Q: An arginine on the target, an SRPBCC family protein, pairs with aspartates from both helices of an 83-residue minibinder. What should I know before comparing variants of this binder?

The target sequence is: MRDKKQVFQLPINKGRMGKQNMITLKDSVVINRPPEVVFSWFAHFEENCKAWHKDHVLARWVKGRNFEKGSVLYAEEYLGGKLEKLSFEITNCVPNELIEYKVLFPESIICSKGSFSIKPADGGSVFTATLSFRFGRVLSKLAGKRVEAIRVHMREEGENLKVLLEK

The starting binder is: GEEEERQERIELLRAVIKYDKKELKANKKAYKETKAKYDAAVAAGADPDDIDKIYRGLDIYQDLIDELKIDIVEYKAELAALQ

Structure prediction before any mutation:
């Protein structure tokens, strides 16, 4: 159902219409642990995923065994009370620094890719998650509650990881 | 001024409507192709998980088609109000 409050601001330059149809959600959190500690948590992801967020149900490698390029992760999670079944292929992994992935069919129709990055900062780390969507202008305008729910979920994931690792 | 901003808005709305119509056509085509795959998978007795994946794709394409139609109607109404 459409949000009645607001049509998203359209770009003022007609030549940029294609760029405005991609939205990238980004969330960062400071974790007072070194990058290698943050990254090593992902090494046991199948076991660790439920602790990451209350809405996570399971994650398992259906191809490969870890976050190396070519591995495929299957995950189930609730978003807005609805069970989502998601598959991700790892497209790049730089230990202690970066995990990149693409979203697989059918969710790839609207959500193309994402990343987790870890940068050192004053003895700790800045952990950043991104998630990129096709049809961003239409999706943001027409399904703003869903996009906001995803943004909140990403924020909660970052904050929960901080709490877990700083214990 | 106000008249320049109004004309810029009109031009933008026309471009967005044109883009949305193009996307609507593309998504309707993708829906048809996906529906054919769904029907074939059901007829073949494919793995239920694979059938579910295709069905979820149909659901996503339908949502996009519905939202694009609404977007076009709303922008056409705004365009008419500016003219």
């Amino acid at each position: 159902m459409r949000d009645k409050k607001q049509v998203f601001q359209l770009p003022i330059n007609k030549g940029r219409m294609g760029k405005q149809n991609m939205i990238t959600l980004k969330d960062s959190v400071v974790i007072n642990r070194p990058p290698e500690v943050v990254f090593s948590w992902f090494a046991h992801f199948e076991e660790n995923c439920k602790a990451w967020h209350k809405d996570h149900v399971l994650a398992r490698w259906v191809k490969g065994r870890n976050f190396e390029k070519g591995s495929v992760l299957y995950a189930e999670e609730y978003l807005g009370g609805k069970l989502e079944k998601l598959s991700f292929e790892i497209t790049n992994c730089v230990p202690n620094e970066l995990i990149e992935y693409k979203v697989l069919f059918p969710e790839s129709i609207i959500c193309s890719k994402g990343s987790f990055s870890i940068k050192p900062a004053d003895g700790g780390s800045v952990f950043t998650a991104t998630l990129s969507f096709r049809f961003g202008r239409v999706l943001s305008k027409l399904a703003g509650k869903r996009v906001e729910a995803i943004r909140v979920h990403m924020r909660e994931e970052g904050e929960n990881l901080k709490v877990l690792l700083e214990k | 001024g106000e008249e320049e901003e109004r004309q810029e808005r009109i031009e933008l709305l026309r471009a967005v409507i044109k883009y949305d119509k193009k996307e609507l056509k593309a998504n309707k085509k993708a829906y048809k192709e996906t529906k054919a795959k769904y029907d074939a998978a059901v007829a073949a007795g494919a793995d239920p998980d694979d059938i579910d994946k295709i069905y979820r794709g149909l659901d996503i394409y339908q949502d996009l088609i519905d939202e694009l139609k609404i977007d076009i109607v709303e922008y056409k109404a705004e365009l008419a109000a500016l003219q």

A: That arginine is the target's R137, and its partners are the binder's D20 in helix 1 and D71 in helix 2. All structures and effects on binding here are computed, with none tested by experiment. Each variant makes one replacement in the baseline, meaning the best binder so far, and is compared with it.

Q: How would I54A change the binder's engagement with the target?

A: It is predicted to weaken engagement, so I54 stays. Isoleucine and alanine at this helix 2 position both merely graze the target's F105, so the contacts don't explain the loss. The larger side chain may help support the binder's own structure.

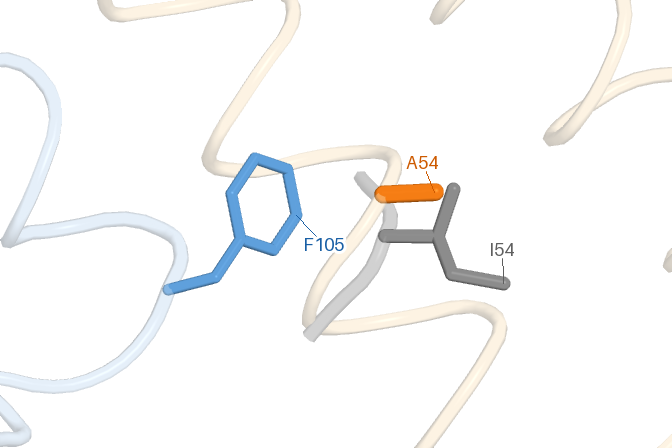
I54A beside the target's F105, with the old side chain gray, the new one orange and target residues blue. These views use one predicted model apiece and draw its polar contacts as dashes; a bond that most other predictions lack is treated as absent in the text.

Q: Does binding survive V16E intact?

A: Yes, it is modelled as intact but no better, so the baseline stands. In helix 1, V16 brushes the target's L10 and R137. Glutamate forms a salt bridge with R137, but the binder's Y19 loses contact with the target's M17, and the two changes may cancel.

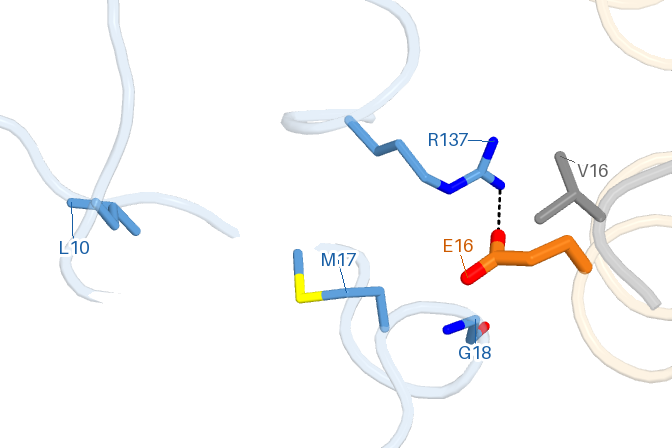
V16E with the target's L10, M17, G18 and R137.

Q: Is the D63F variant likely to gain or lose affinity?

A: It is predicted to gain affinity and becomes the baseline. D63, in helix 2, hardly reaches the target's R146, whereas phenylalanine settles against the target's I110, L139 and L142. The binder's Y19 also meets the target's G18. The gain probably comes from covering a hydrophobic patch that a small, charged side chain suits poorly.

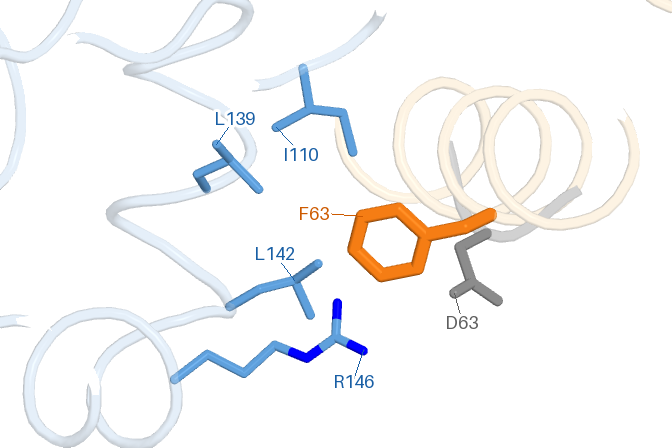
D63F with the target's I110, L139, L142 and R146.

Q: Is binding preserved in the L12E variant?

A: Yes, essentially preserved in the prediction, and L12 stays. This helix 1 leucine lies along the target's I12, N13 and K14 loop, while glutamate only skims K14. The binder's V16 loses the target's M17 as its I70 gains the target's L142. The leucine's loop contacts seem dispensable.

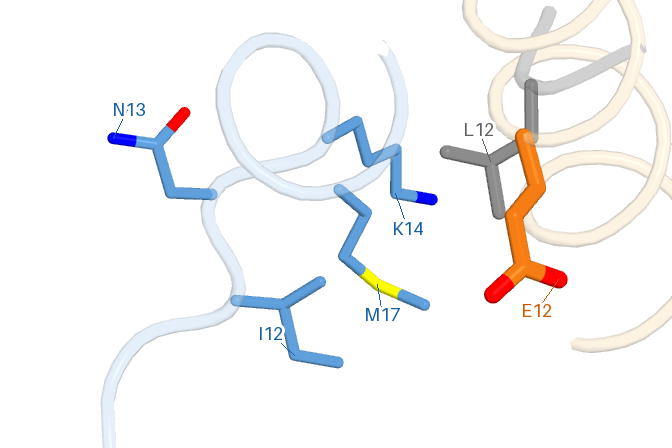
L12E with the target's I12, N13, K14 and M17.

Q: Does Y19T make this a better binder?

A: No, it is expected to be much the same, so Y19 remains. The helix 1 tyrosine covers the target's M17, G18 and N21, while threonine just grazes G18. Neighbours may compensate: the binder's L12 trades the target's I12 for M17, and its V16 gains the target's R137.

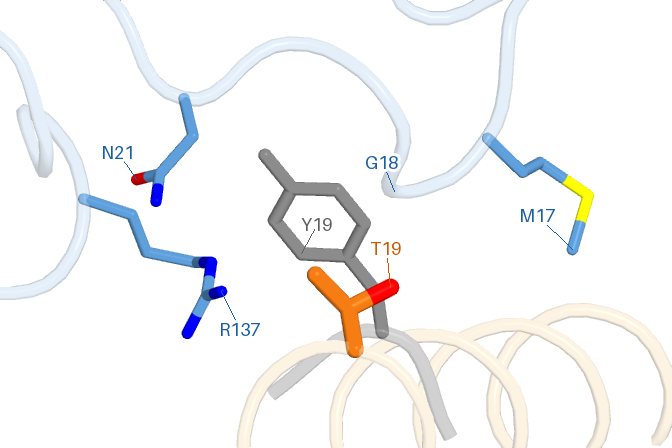
Y19T with the target's M17, G18, N21 and R137.

Q: Does Y61V make the binder stickier?

A: No, less sticky by prediction, so Y61 is kept. Both side chains touch the target's I109 from helix 2, and the binder's I60 and I70 even gain the target's E107 and L142, respectively. The contacts leave the loss unexplained, though valine's smaller surface and poorer fit to helices could contribute.

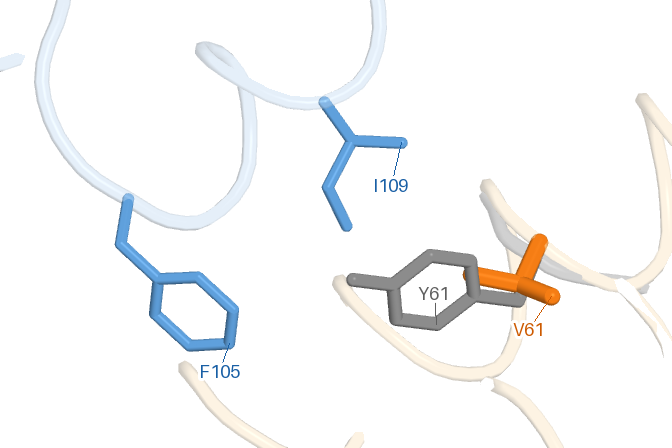
Y61V with the target's F105 and I109.

Q: How would E11S change engagement with the target?

A: It leaves computed engagement about the same and is not carried forward. E11, in helix 1, rests against the target's K14 and forms a salt bridge with it, while serine makes no lasting contact. Surface salt bridges often add little because water competes for both charges, which may apply here.

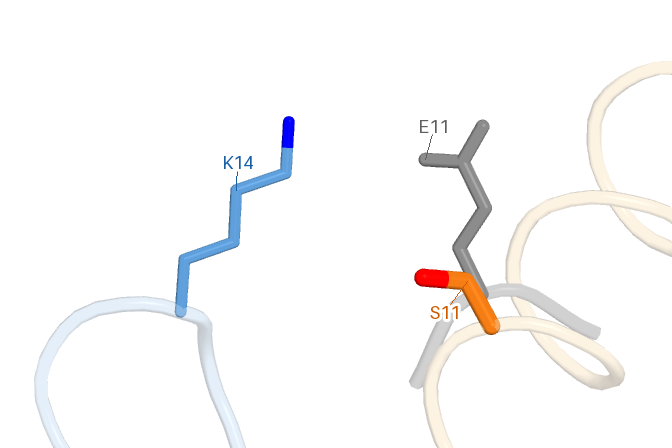
E11S with the target's K14.

Q: Does binding survive D71L intact?

A: Yes, and it is predicted to improve, so L71 joins F63 in the baseline. In helix 2, D71 pairs with the target's R137 and K141 and touches V138. Leucine gives up the salt bridges and lies against R137 and V138, plausibly suiting the valine and the arginine's hydrocarbon stem.

Other shifts may contribute. The binder's Y75 gains a hydrogen bond to the target's R137, and its F63 trades the target's L139 for V138. Its Y19 and E23 lose the target's N21 and F135, respectively.

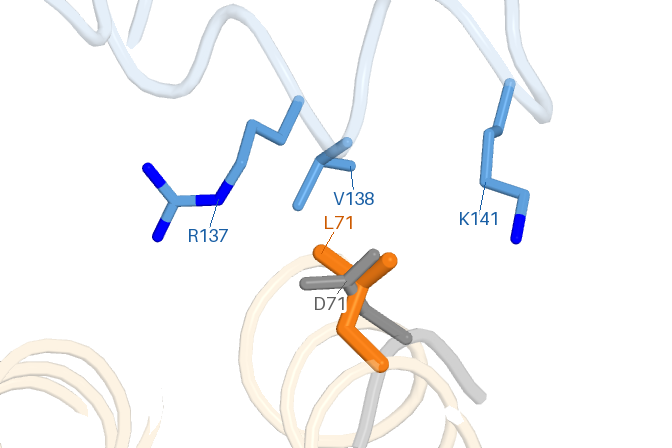
D71L with the target's R137, V138 and K141.

Q: Is the L68F variant likely to gain or lose affinity?

A: Likely neither: predicted affinity holds, and L68 stays. Leucine in helix 2 meets the target's V138, and phenylalanine reaches F135 too. The binder's I70 and L71 gain contacts around the target's L142, but its L71 and Y75 lose their hold on the target's R137, perhaps an even trade.

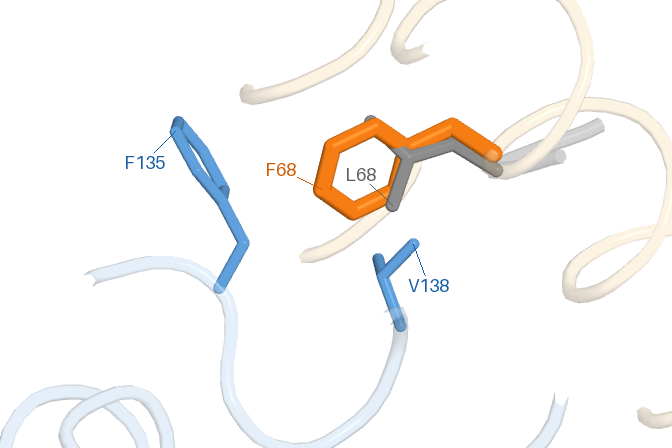
L68F with the target's F135 and V138.

Q: Is binding preserved in the L13I variant?

A: Yes, modelled binding is essentially preserved, and the baseline stands. L13, in helix 1, only brushes the target's L10, and isoleucine has no consistent partner, so there is probably little to lose. The binder's L71 picks up the target's K141 without evident benefit.

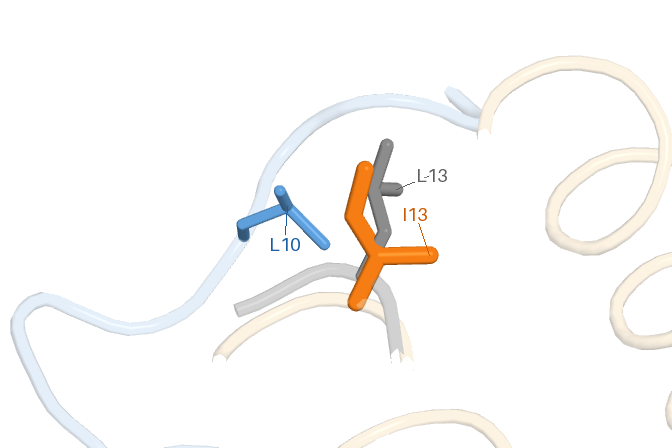
L13I with the target's L10.

Q: Does R56M make this a better binder?

A: No, it is predicted to be a worse one, so R56 stays. From helix 2, arginine leans on the target's P106, forms a salt bridge with E107 and hydrogen-bonds to the K85 backbone. Methionine keeps only P106, although the binder's L71 gains the target's K141. It seems to offer too little in exchange for the lost polar contacts.

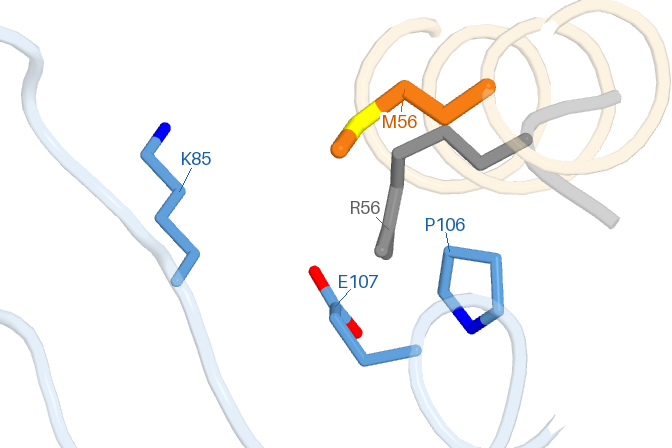
R56M with the target's K85, P106 and E107.

Q: Does E11D make the binder stickier?

A: No, about equally sticky in the prediction, so E11 remains. In this baseline the glutamate only grazes the target's K14, and the shorter aspartate makes no lasting contact. Together with E11S, this suggests that the position contributes little.

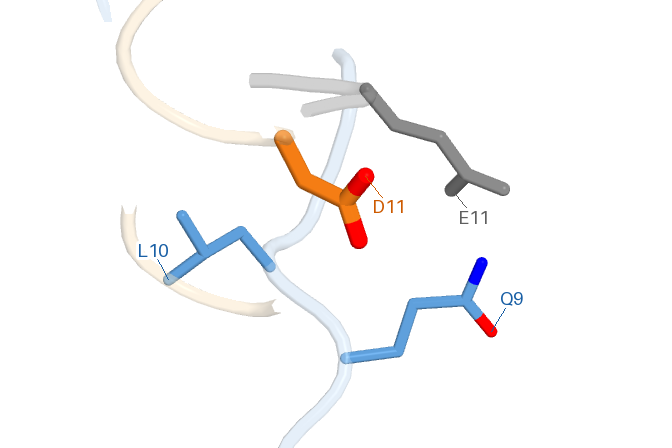
E11D with the target's Q9 and L10.

Q: How would I60W change engagement with the target?

A: It is predicted to weaken engagement severely, and I60 is kept. This helix 2 isoleucine nestles among the target's P106, I109 and I110. With tryptophan, the binder cannot be placed reliably on the target, so its new contacts are unknown. The large ring system is probably too bulky for the space.

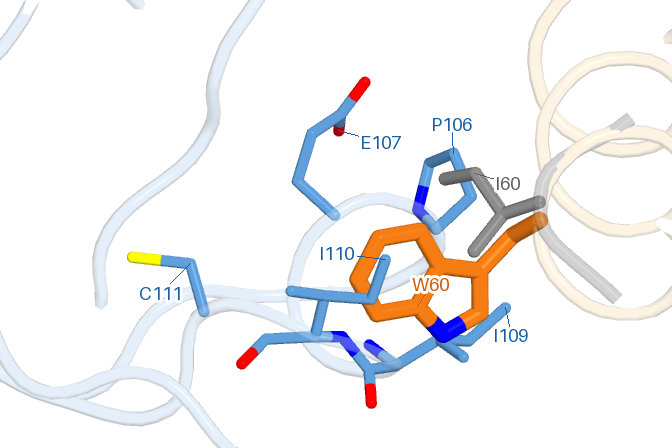
I60W laid onto the baseline's pose, with the target's P106, E107, I109, I110 and C111.

Q: Does binding survive E67G intact?

A: Yes, and computed binding improves, so G67 enters the baseline. In helix 2, E67 presses against the target's V138 and L142, which glycine scarcely touches. Meanwhile the binder's F63 regains the target's L139, and its L71 gains the target's K141. Removing a charge from this hydrophobic surface may let those neighbours sit better, outweighing glycine's usual cost to a helix.

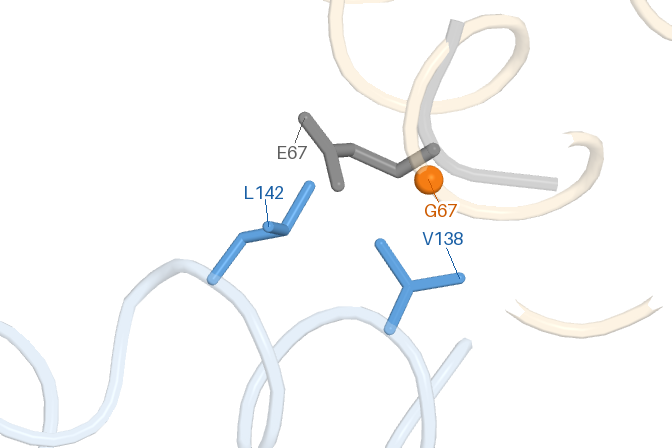
E67G with the target's V138 and L142.

Q: Is the A15V variant likely to gain or lose affinity?

A: Likely neither, as affinity is expected to hold, and A15 stays. Alanine in helix 1 skims the target's M17, while valine makes fuller contact with both K14 and M17. The binder's V16 loses the target's I12, however, which may offset the added contact.

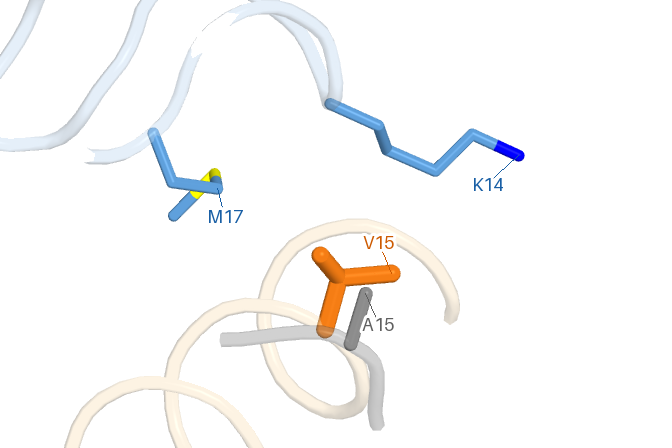
A15V with the target's K14 and M17.

Q: Is binding preserved when L12E is made in the current baseline?

A: Yes, it is again predicted to be essentially preserved, and L12 remains. Leucine now rests on the target's I12 and N13, while glutamate only brushes I12. The same outcome in two backgrounds suggests that this contact bears little load.

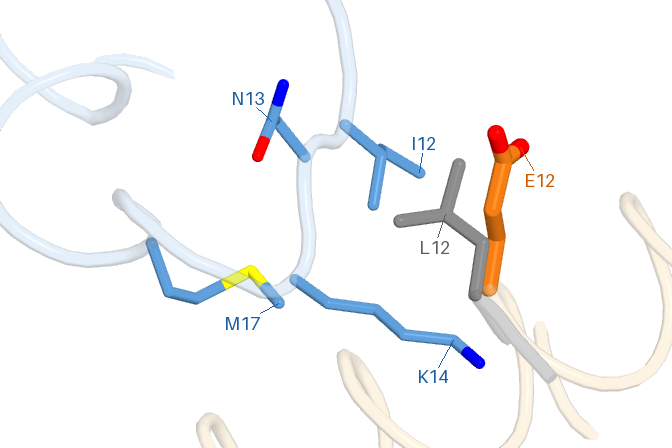
L12E with the target's I12, N13, K14 and M17.

Q: Does F63P make this a better binder?

A: No, a far worse one by prediction, so F63 stays. The ring sits among the target's I110, V138, L139, L142 and A143, whereas the proline variant yields no trustworthy bound arrangement. Proline probably both uncovers the patch and distorts helix 2, since it cannot donate a backbone hydrogen bond.

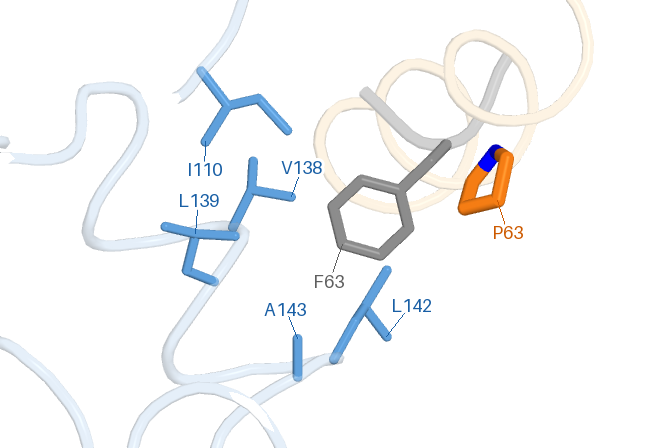
F63P laid onto the baseline's pose, with the target's I110, V138, L139, L142 and A143.

Q: Does R56W make the binder stickier?

A: No, it is modelled as about equally sticky, so R56 stays. Tryptophan keeps the contact with the target's P106 and loses the salt bridge to E107, while the binder's N27 gains the target's F135. Methionine loses that bridge too and fares worse, so the charge alone cannot explain both results. A broad ring against proline may compensate where methionine cannot.

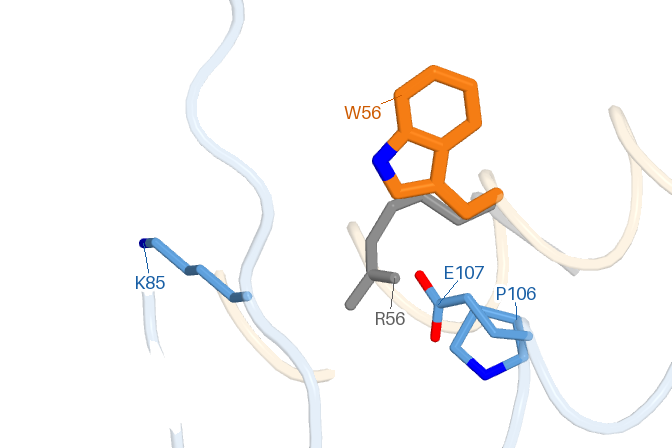
R56W with the target's K85, P106 and E107.

Q: Which design comes out best overall?

A: The one carrying D63F, E67G and D71L, which is predicted to bind far better than the start and has a confidently modelled interface.

Its sequence is: GEEEERQERIELLRAVIKYDKKELKANKKAYKETKAKYDAAVAAGADPDDIDKIYRGLDIYQFLIDGLKILIVEYKAELAALQ

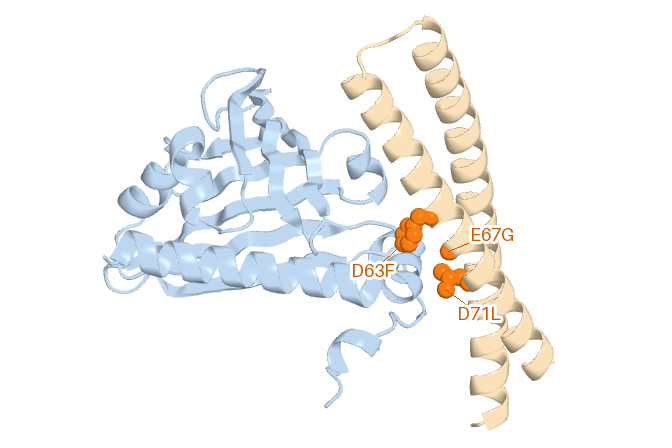
The whole final complex, with the target pale blue, the binder pale orange and the replacements D63F, E67G and D71L as orange spheres.

Q: What does this target want from a binder?

A: The predictions favor a nonpolar face on helix 2, laid across the target's I109, I110, V138, L139 and L142. On the binder, that means a compact hydrophobic residue like isoleucine at 60, phenylalanine at 63, leucine at 71, and glycine over glutamate at 67. Position 56 does well with arginine or tryptophan against the target's P106, and I54 and Y61 are preferred to the smaller residues tried. In helix 1, positions 11, 12, 13, 15, 16 and 19 tolerate their replacements without benefiting.

The predictions disfavor acidic side chains at 63, 67 and 71, even where a salt bridge is available. They also disfavor methionine at 56 and, most strongly, tryptophan's bulk at 60 and proline at 63.